The starting design is an antibody Fv set against a bacterial DUF559 domain-containing protein, with its heavy chain (VH) supplying most of the interface and its light chain (VL) the rest.

Target sequence: MSTERPRALRKNPTEAERSLWKHLRLRQLEGEKLRRQQPLGRYVVDFVCLEKRLIVELDGGQHAEQVASDAERTAWLESQGFRVVRFWNHHVLNDIEAVKEAIRDALLRR

Starting design: VH: EVKLEESGGGLVQPGGSMKLSCVASGFTSNSYTVNWVRQSPEKGLEWVAEILLAGDDEVTYYAESVKGRFTISSDKSKRSVYLQMNNLRAEDTGIYFCSLNEEVSQYWGQGTLVTVSS VL: QAVVTQESALTTSPGETVTLTCRSSTGAEINLPLANWVQEKPDHLFTGLIGGTSYRFPGVPARFSGSLIGDKAALTITGAQTDDEAIYFCALPIGKEKVFGGGTKLTVL

This is the structural model for those sequences.
Amino acid sequence: MSTERPRALRKNPTEAERSLWKHLRLRQLEGEKLRRQQPLGRYVVDFVCLEKRLIVELDGGQHAEQVASDAERTAWLESQGFRVVRFWNHHVLNDIEAVKEAIRDALLRR
Amino acid sequence: EVKLEESGGGLVQPGGSMKLSCVASGFTSNSYTVNWVRQSPEKGLEWVAEILLAGDDEVTYYAESVKGRFTISSDKSKRSVYLQMNNLRAEDTGIYFCSLNEEVSQYWGQGTLVTVSS
Amino acid sequence: QAVVTQESALTTSPGETVTLTCRSSTGAEINLPLANWVQEKPDHLFTGLIGGTSYRFPGVPARFSGSLIGDKAALTITGAQTDDEAIYFCALPIGKEKVFGGGTKLTVL
């Protein structure tokens, strides 16, 4: 490729993304620096801790045919050394503490 | 076509210092990783250090055996990655390779020999 | 100190299917989905084959594939060729380190 790949189309943050960011920013979770909307290769990931190689992705009611696209995305990110965890938007909005605990556990394992 | 070239190896006495270079050409991504890996008869392949370049962010990682003695760094304008090696020991002897992971592929250089001996 | 274990040597014949395996001694911190496979030919010619356990890098022949089999990462060569004779290394992330196995010498007779 002769030039930097374009980012995937940027979206306005969802309510779930904004809600979760309020709990991840400023090293609030285990002192780790989380970044949002981070370019990694041809993808832009919702949230990432680069130091721990942990990516957090939020999903909103995807169709079954989009599951194969997510698998390709995950395989590529894993080939670059990242673990990927995914949460439904409604899970973030309805039970933020469970989502935070799951992310905390993932950060501590690495 | 992506090409990697290591340089800077040679003979050095224990306690000495040496700087290795890895020059990469033929790619334009601003998001990539470079690893230093060394090979010796006694230990086989041993990961040494990594630098992760992600947009404006830069994160470095080190094997425990070299932490505090080695520093990995980059000069993006020269598409170069360096390994500064201080307080060298006999067990640091080996052939040092850089490997590049960018967007879709992984590339390896031809290696540069480092010999730490009195 | 974690150890990554690979078969020391395997022998196959042209046209045969052969599977190389890679496992971690620690299990508890295993990141099998993050396995990296690398081929070494003389003289110290390294070629990346597989990353993320199953992602085949561009330019790598389709006869090479990666997978999980039980508690191991696996590299399968379907229809081995004589120039596949090489040493194959697996690397796994364990804790904060990347750990290479001892390599598998594949002979193709």
């Amino acid at each position: 490729m002769s030039t930097e790949r374009p980012r995937a189309l940027r979206k306005n943050p969802t309510e779930a993304e904004r809600s979760l960011w309020k709990h991840l920013r400023l090293r609030q979770l285990e002192g780790e620096k989380l970044r949002r909307q981070q370019p990694l290769g041809r993808y832009v990931v919702d949230f990432v801790c680069l130091e721990k190689r942990l990516i957090v992705e939020l999903d909103g009611g995807q169709h079954a045919e989009q599951v194969a696209s997510d698998a390709e995305r995950t395989a590529w990110l894993e080939s670059q050394g990242f673990r990927v965890v995914r949460f439904w938007n409604h899970h973030v909005l309805n039970d933020i503490e469970a989502v935070k605990e799951a992310i905390r556990d993932a950060l501590l394992r690495r | 076509e992506v090409k990697l070239e290591e340089s800077g190896g040679g003979l050095v006495q224990p306690g000495g210092s040496m700087k290795l270079s890895c020059v990469a050409s033929g790619f334009t991504s601003n998001s990539y990783t470079v690893n230093w890996v060394r090979q010796s008869p006694e230990k086989g392949l041993e990961w040494v250090a990594e630098i992760l370049l992600a947009g404006d962010d830069e994160v470095t990682y080190y094997a425990e055996s070299v932490k505090g003695r080695f520093t990995i760094s980059s000069d993006k304008s020269k598409r170069s990655v360096y390994l500064q090696m201080n307080n060298l020991r006999a067990e640091d002897t080996g052939i040092y390779f850089c490997s590049l992971n960018e967007e879709v592929s992984q590339y390896w250089g031809q290696g540069t020999l480092v010999t730490v001996s009195s | 100190q974690a150890v990554v274990t690979q078969e020391s040597a395997l022998t196959t014949s042209p046209g045969e299917t052969v599977t190389l395996t890679c496992r971690s001694s620690t299990g508890a911190e295993i990141n099998l989905p993050l396995a990296n496979w690398v081929q070494e030919k003389p003289d110290h010619l390294f070629t990346g084959l597989i990353g993320g356990t199953s992602y085949r890098f561009p330019g790598v022949p389709a006869r090479f594939s990666g997978s999980l089999i039980g508690d191991k990462a696996a590299l399968t060569i379907t229809g081995a060729q004589t120039d596949d004779e090489a040493i194959y290394f697996c690397a796994l992330p364990i804790g904060k380190e990347k750990v290479f196995g001892g390599g598998t010498k594949l002979t193709v007779l």

All structures here are computed, and every effect rests on a prediction of the interface rather than a measurement. Numbering is sequential along each chain, not an antibody scheme, and residues without a VH or VL label belong to the target.

Around CDR-H2, VH Leu52, Ala54, Asp57, Val59 and the framework Tyr61 gather about Leu50, while VH Glu50 and Asp57 form salt bridges with Arg53 and Arg35. The helix running from Ala75 to Gln80 is met by VH Asn101 and Glu103 of CDR-H3 and by VL Leu34 and Tyr55. VL Asn31 hydrogen-bonds to the terminal Arg110, and VL Lys98 lies near Arg53.

The first trial combines VH E50L+N101Y with VL G52N+G95Y, and its predicted affinity comes out far behind the starting design's. No reliable pose emerges. The substitutions remove the acid paired with Arg53, put a large ring where VH Asn101 met Gln80, and add side chains to glycines that graze Glu78, Ser79 and Arg110. Lost charge pairing or crowding could each be responsible, and this variant cannot separate them.

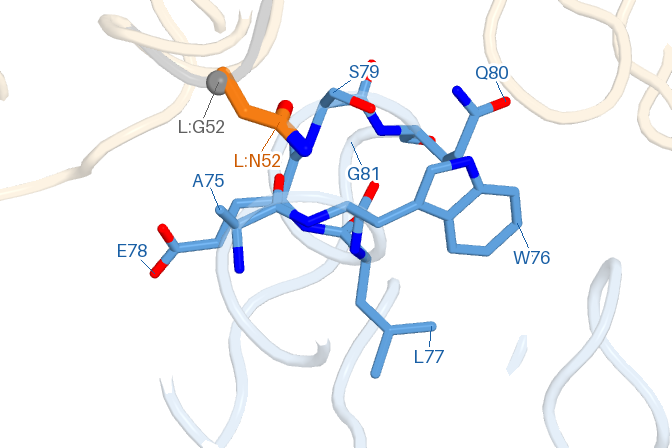
VL G52N is overlaid on the earlier pose beside Ala75 to Gly81, with the old side chain gray, the new one orange and target residues blue. The close-ups each come from a single predicted structure, whose polar contacts are dashed; a bond that most other predictions lack is treated as absent in the text.

Where VL N31S is made, predicted affinity is essentially preserved. The CDR-L1 asparagine hydrogen-bonds to Arg110, whereas the shorter serine keeps no lasting contact. A bond to a presumably mobile chain end seems to be worth little. The starting design remains the working design.

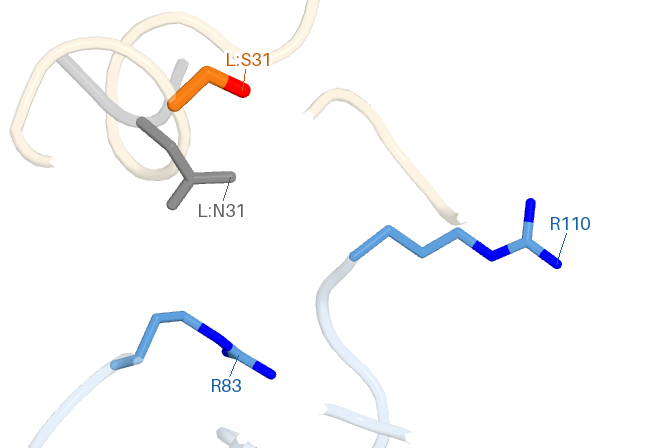
VL N31S is shown with Arg83 and Arg110.

With VL Y55Q in place, the binder is predicted to bind far worse. The CDR-L2 tyrosine rests against Trp76 and Ser79, and with glutamine the model cannot place the Fv convincingly. Glutamine can still hydrogen-bond, so what is missing is probably the broad, flat ring that covers this face of the helix.

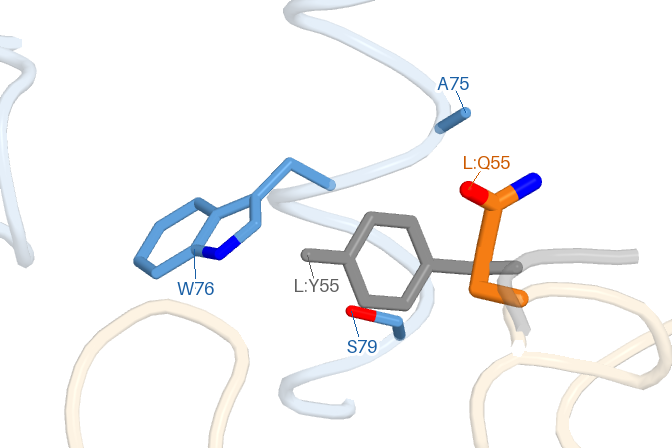
VL Y55Q is shown with Ala75, Trp76 and Ser79.

The VL G51Q mutant has greatly diminished predicted binding. This framework glycine just brushes Ser79, and the variant has no dependable pose. A slight contact can mark a tight spot: glutamine may crowd the helix or disturb the backbone leading into CDR-L2.

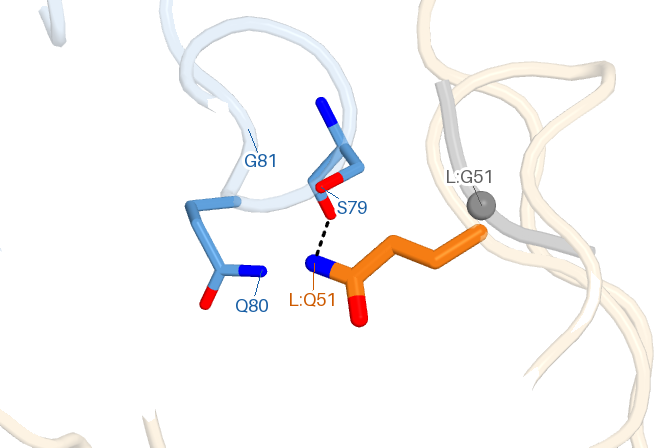
VL G51Q is shown with Ser79, Gln80 and Gly81.

In a word, the prediction for VH T33I+N101K+V104F with VL K96L is better. VH Ile33 reaches Gln80, which the threonine did not reliably do. VH Lys101 keeps the asparagine's contact with Gln80 and adds a hydrogen bond to the backbone of Ser79, near the helix end, where free carbonyls suit a positive donor. VL Leu96 lies against Lys52, exchanging a like charge for a nonpolar surface, while VH Phe104 gives up the valine's faint touch on Trp76. No single substitution can take the credit, and all four enter the working design.

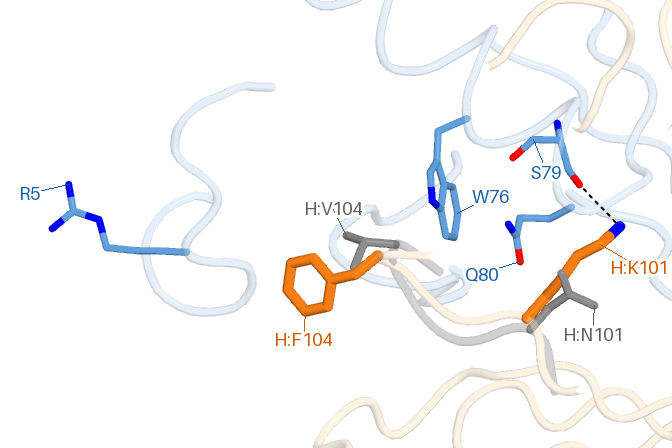
VH N101K+V104F is shown with Arg5, Trp76, Ser79 and Gln80.

Set against this new working design, VH I33L+L52V+D57H with VL L34I comes out far behind in predicted affinity. No trustworthy pose is found. The aliphatic swaps look mild, but they reshape VH Ile33 against Gln80, VH Leu52 against Leu50 and Phe82, and VL Leu34 against Glu78 and Gly81. Histidine also removes the negative charge that VH Asp57 offers Arg35. Any of these could account for the loss.

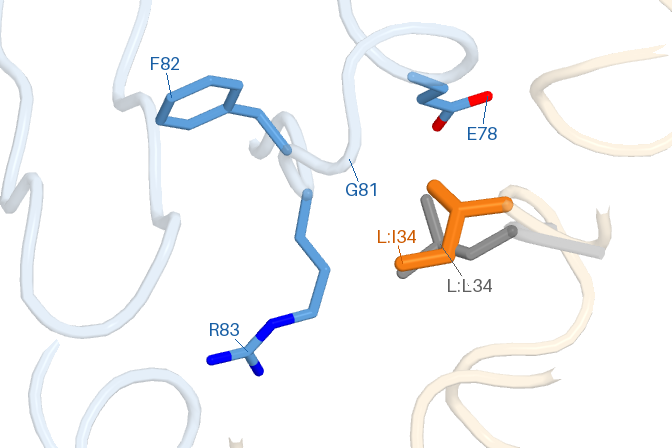
VL L34I is shown with Glu78, Gly81, Phe82 and Arg83.

When VH L52F is made, predicted affinity falls steeply. The leucine fits against the hydrophobic Leu50 and Phe82, but phenylalanine leaves the complex without a settled arrangement. Since the side chain stays nonpolar, the likely difficulty is a ring too large or rigid for the space.

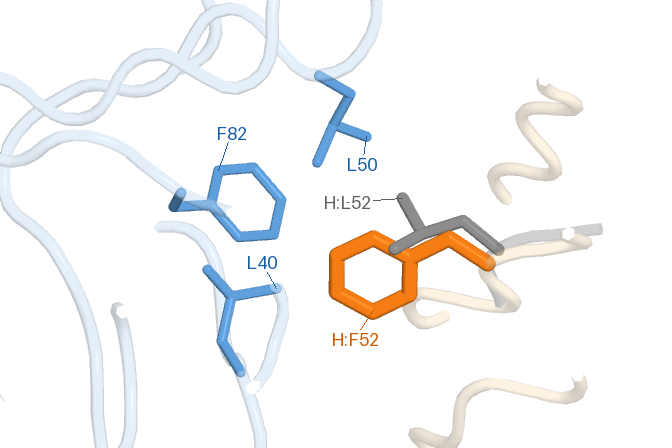
VH L52F is shown with Leu40, Leu50 and Phe82.

With VL L34E, the binder is expected to bind worse. The CDR-L1 leucine touches both Glu78 and Gly81, and glutamate retains only Gly81. The natural inference is that a carboxylate is unwelcome beside Glu78, whereas leucine can lie along that residue's carbon atoms without repulsion.

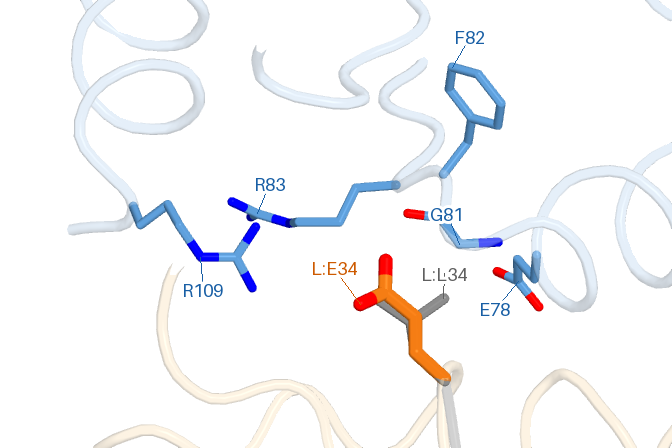
VL L34E is shown with Glu78, Gly81, Phe82, Arg83 and Arg109.

For the VL K98W mutant, predicted binding is about unchanged. Tryptophan removes the positive charge near Arg53 and contacts Gly81, and VL Ile30 now meets Arg109. These apparent gains bring no clear benefit, for reasons the contacts do not reveal, and the working design keeps its lysine.

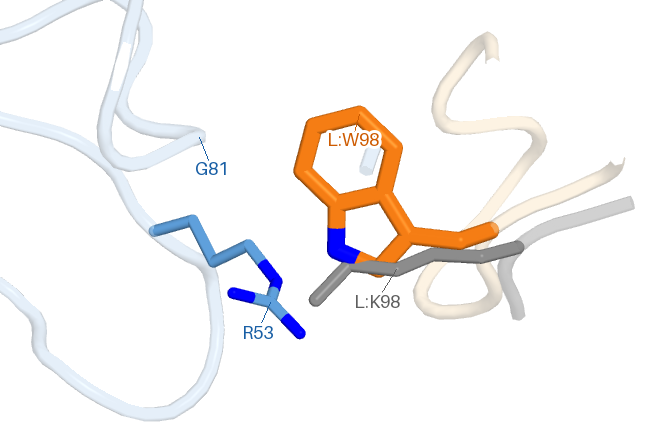
VL K98W is shown with Arg53 and Gly81.

The computed verdict on VL G52L is much worse. The CDR-L2 glycine skims Glu78 and Ser79, and leucine yields no credible pose. As at the neighbouring VL Gly51, the lack of a side chain may be what lets the helix come so close.

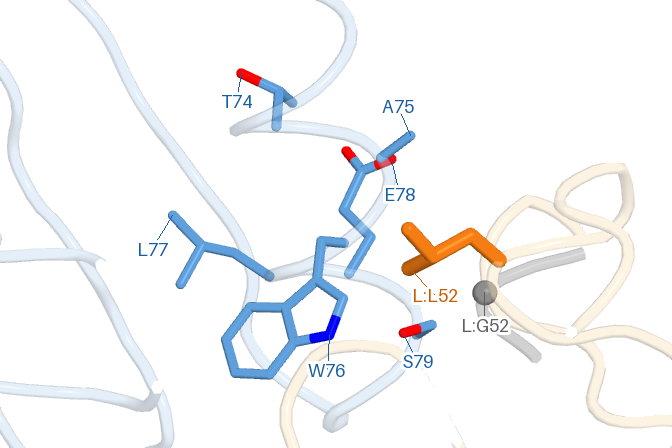
VL G52L is overlaid on the earlier pose beside Thr74 to Ser79.

The predicted affinity of VL F57D comes out behind the working design's. Neither phenylalanine nor aspartate holds a steady contact with the target, and VH Phe104 actually gains one with Trp76. The contacts therefore do not explain the drop, though an indirect effect on CDR-L2 is possible.

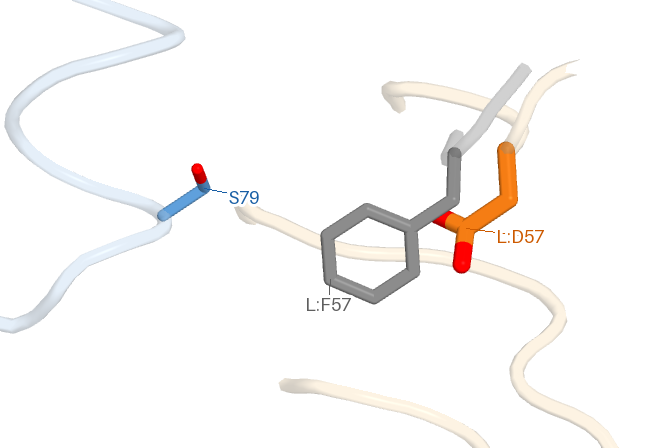
VL F57D is shown with Ser79.

Where VL G52D is made, predicted affinity drops sharply. The glycine's light touch on Glu78 and Ser79 again gives way to an uncertain pose. Repulsion from Glu78 may contribute, but uncharged leucine fares badly too, so limited room or a glycine-specific backbone shape is the better shared explanation.

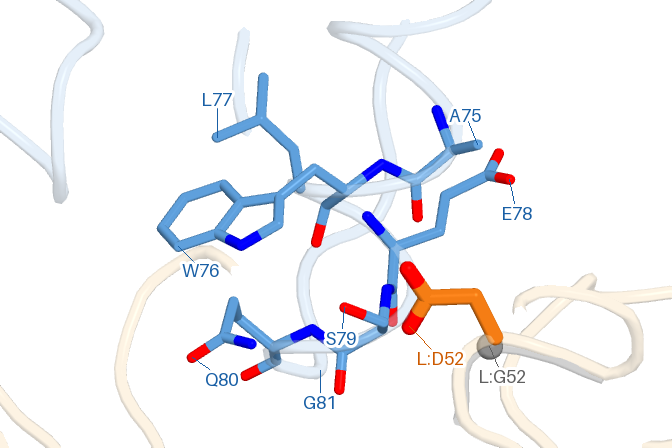
VL G52D is overlaid on the earlier pose beside Ala75 to Gly81.

With VL P93R in place, the binder is predicted to bind better. The CDR-L3 proline makes no steady contact, while the long arginine hydrogen-bonds to the backbone of Gly81, despite nearing the like-charged Arg83. Elsewhere, VH Leu52 gains a contact with Arg53 and VH Tyr61 a hydrogen bond to it, as VH Lys101 lifts off Gln80. The benefit may come from this resettling as much as from the arginine's own bond. The substitution joins the working design.

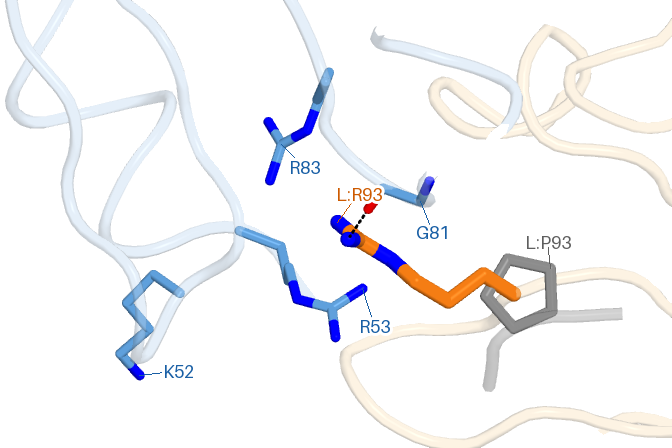
VL P93R is shown with Lys52, Arg53, Gly81 and Arg83.

The VH L52E mutant shows severely diminished binding in the prediction. The leucine now lies against Leu50 and Arg53, and although glutamate might seem a partner for the arginine, no convincing pose results. Burying a charge beside Leu50 is probably costly. Taken with the phenylalanine result, this suggests that the site needs both a nonpolar side chain and the right shape.

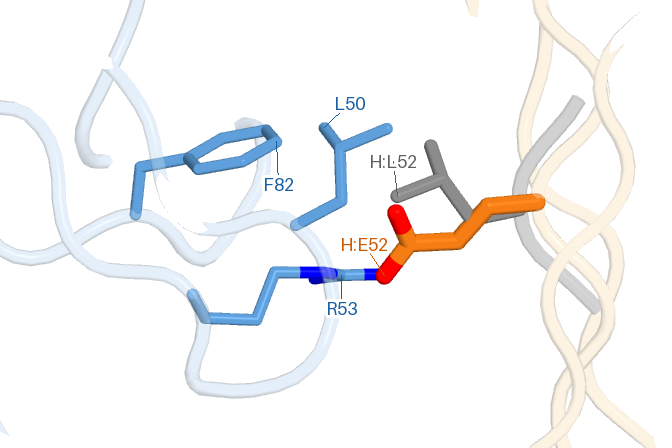
VH L52E is overlaid on the earlier pose beside Leu50, Arg53 and Phe82.

For VH E103Y, the prediction in a word is worse. Tyrosine keeps the contact with Gly41 and the hydrogen bond from its own backbone to Trp76, but loses the glutamate's bond to the backbone of Arg42. VH Leu52 also leaves Arg53, while VH Lys101 regains Gln80 and VL Arg93 bonds to the backbone of Arg53. A carboxylate plausibly suits the backbone of the Arg42 loop better than a ring does.

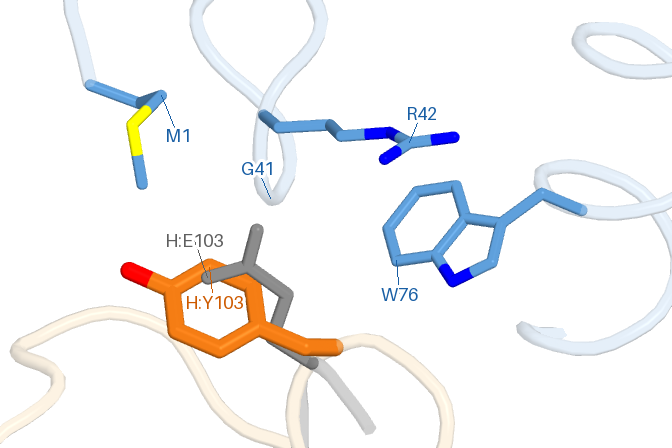
VH E103Y is shown with Met1, Gly41, Arg42 and Trp76.

Against the working design, VH I33T+F104L with VL G52V+L96Y comes out far behind in computed affinity. The pose is unresolved. The set alters the residues touching Gln80 and Lys52, shrinks the largely disengaged VH Phe104, and puts a branched side chain at VL position 52. That last change is the leading suspect, given the earlier losses there, but it is not isolated here.

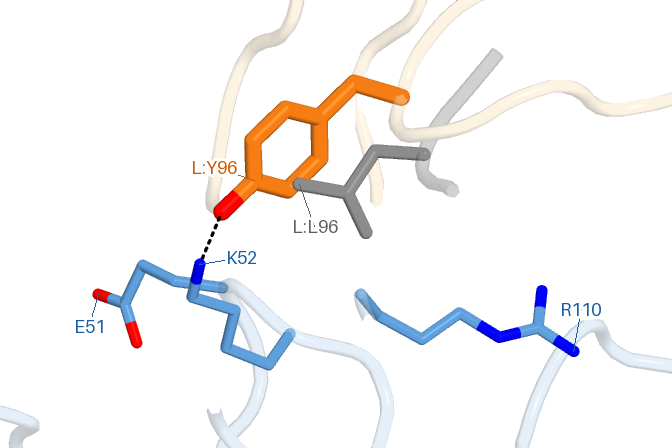
VL L96Y is shown with Glu51, Lys52 and Arg110.

Where VH S31F is made, predicted affinity climbs. The CDR-H1 serine only grazes Gly41, whereas phenylalanine nestles among Leu40, Gly41, Trp76, Gln80 and Phe82. The ring appears to fill a largely hydrophobic hollow that serine left open, and the gain comes even though VL Arg93 loses its bond to Gly81. This becomes the working design.

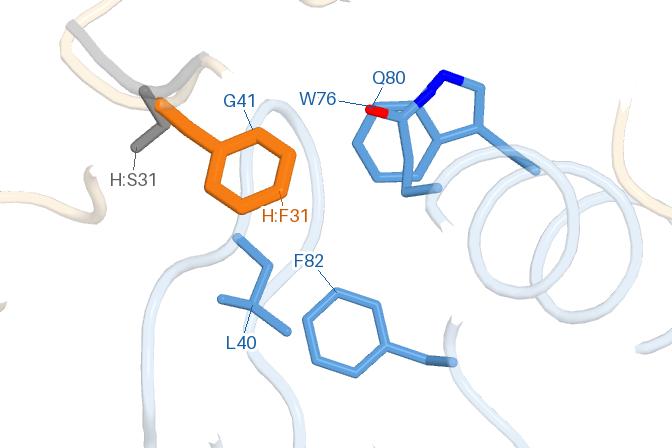
VH S31F is shown with Leu40, Gly41, Trp76, Gln80 and Phe82.

With VH K101N+E102D+Q106N and VL R93P, the binder is expected to bind about the same. VH Asn101 trades the lysine's bond to the Ser79 backbone for contact and a hydrogen bond with Gln80. VH Asp102 brushes Trp76 as well as Gln80, VH position 106 stays disengaged, and VL Pro93 removes a positive charge that now lies near Arg53. VH Phe31 loses Phe82, and the bonds from VH Tyr61 to Arg53 and VH Glu103 to Arg42 disappear. Gains and losses may cancel, but neither VH Lys101 nor VL Arg93 seems indispensable in this setting. The working design is unchanged.

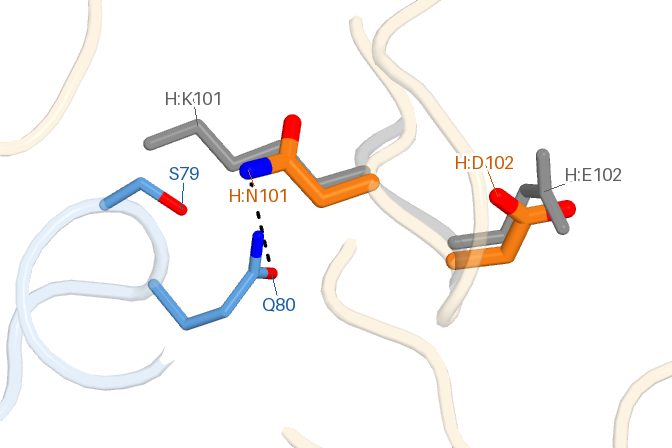
VH K101N+E102D is shown with Ser79 and Gln80.

The best design overall thus carries VH S31F+T33I+N101K+V104F and VL P93R+K96L. It is predicted to bind far better than the start, and its modelled interface is confident.

Final design: VH: EVKLEESGGGLVQPGGSMKLSCVASGFTSNFYIVNWVRQSPEKGLEWVAEILLAGDDEVTYYAESVKGRFTISSDKSKRSVYLQMNNLRAEDTGIYFCSLKEEFSQYWGQGTLVTVSS VL: QAVVTQESALTTSPGETVTLTCRSSTGAEINLPLANWVQEKPDHLFTGLIGGTSYRFPGVPARFSGSLIGDKAALTITGAQTDDEAIYFCALRIGLEKVFGGGTKLTVL

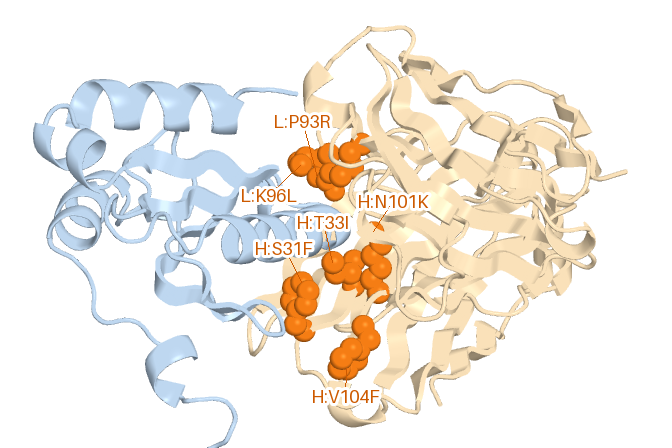
The whole final complex is shown with the target pale blue, the binder pale orange and side chains that differ from the start as orange spheres.

For this target, the predictions favor nonpolar side chains of well-matched shape: an aromatic ring at VH 31 in the hollow lined by Leu40, Trp76 and Phe82, leucine at VH 52 against Leu50, tyrosine at VL 55 over Trp76 and Ser79, and leucine at VL 34 beside Glu78. They also favor glutamate at VH 103 by the Arg42 loop. VH Glu50 and Asp57 keep their salt bridges to Arg53 and Arg35, and VH Val59 and Tyr61 stay around Leu50, though none is tested alone. VH Ile33, VH Lys101 and VL Leu96 are supported only as part of a group, and the benefit of VL Arg93 may depend on its surroundings.

The predictions argue against replacing the glycines at VL 51 and 52, where the helix passes close, against a ring or an acid at VH 52, and against acids at VL 34 and 57. VL 31 and 98 look more forgiving, but a new contact there need not improve predicted binding.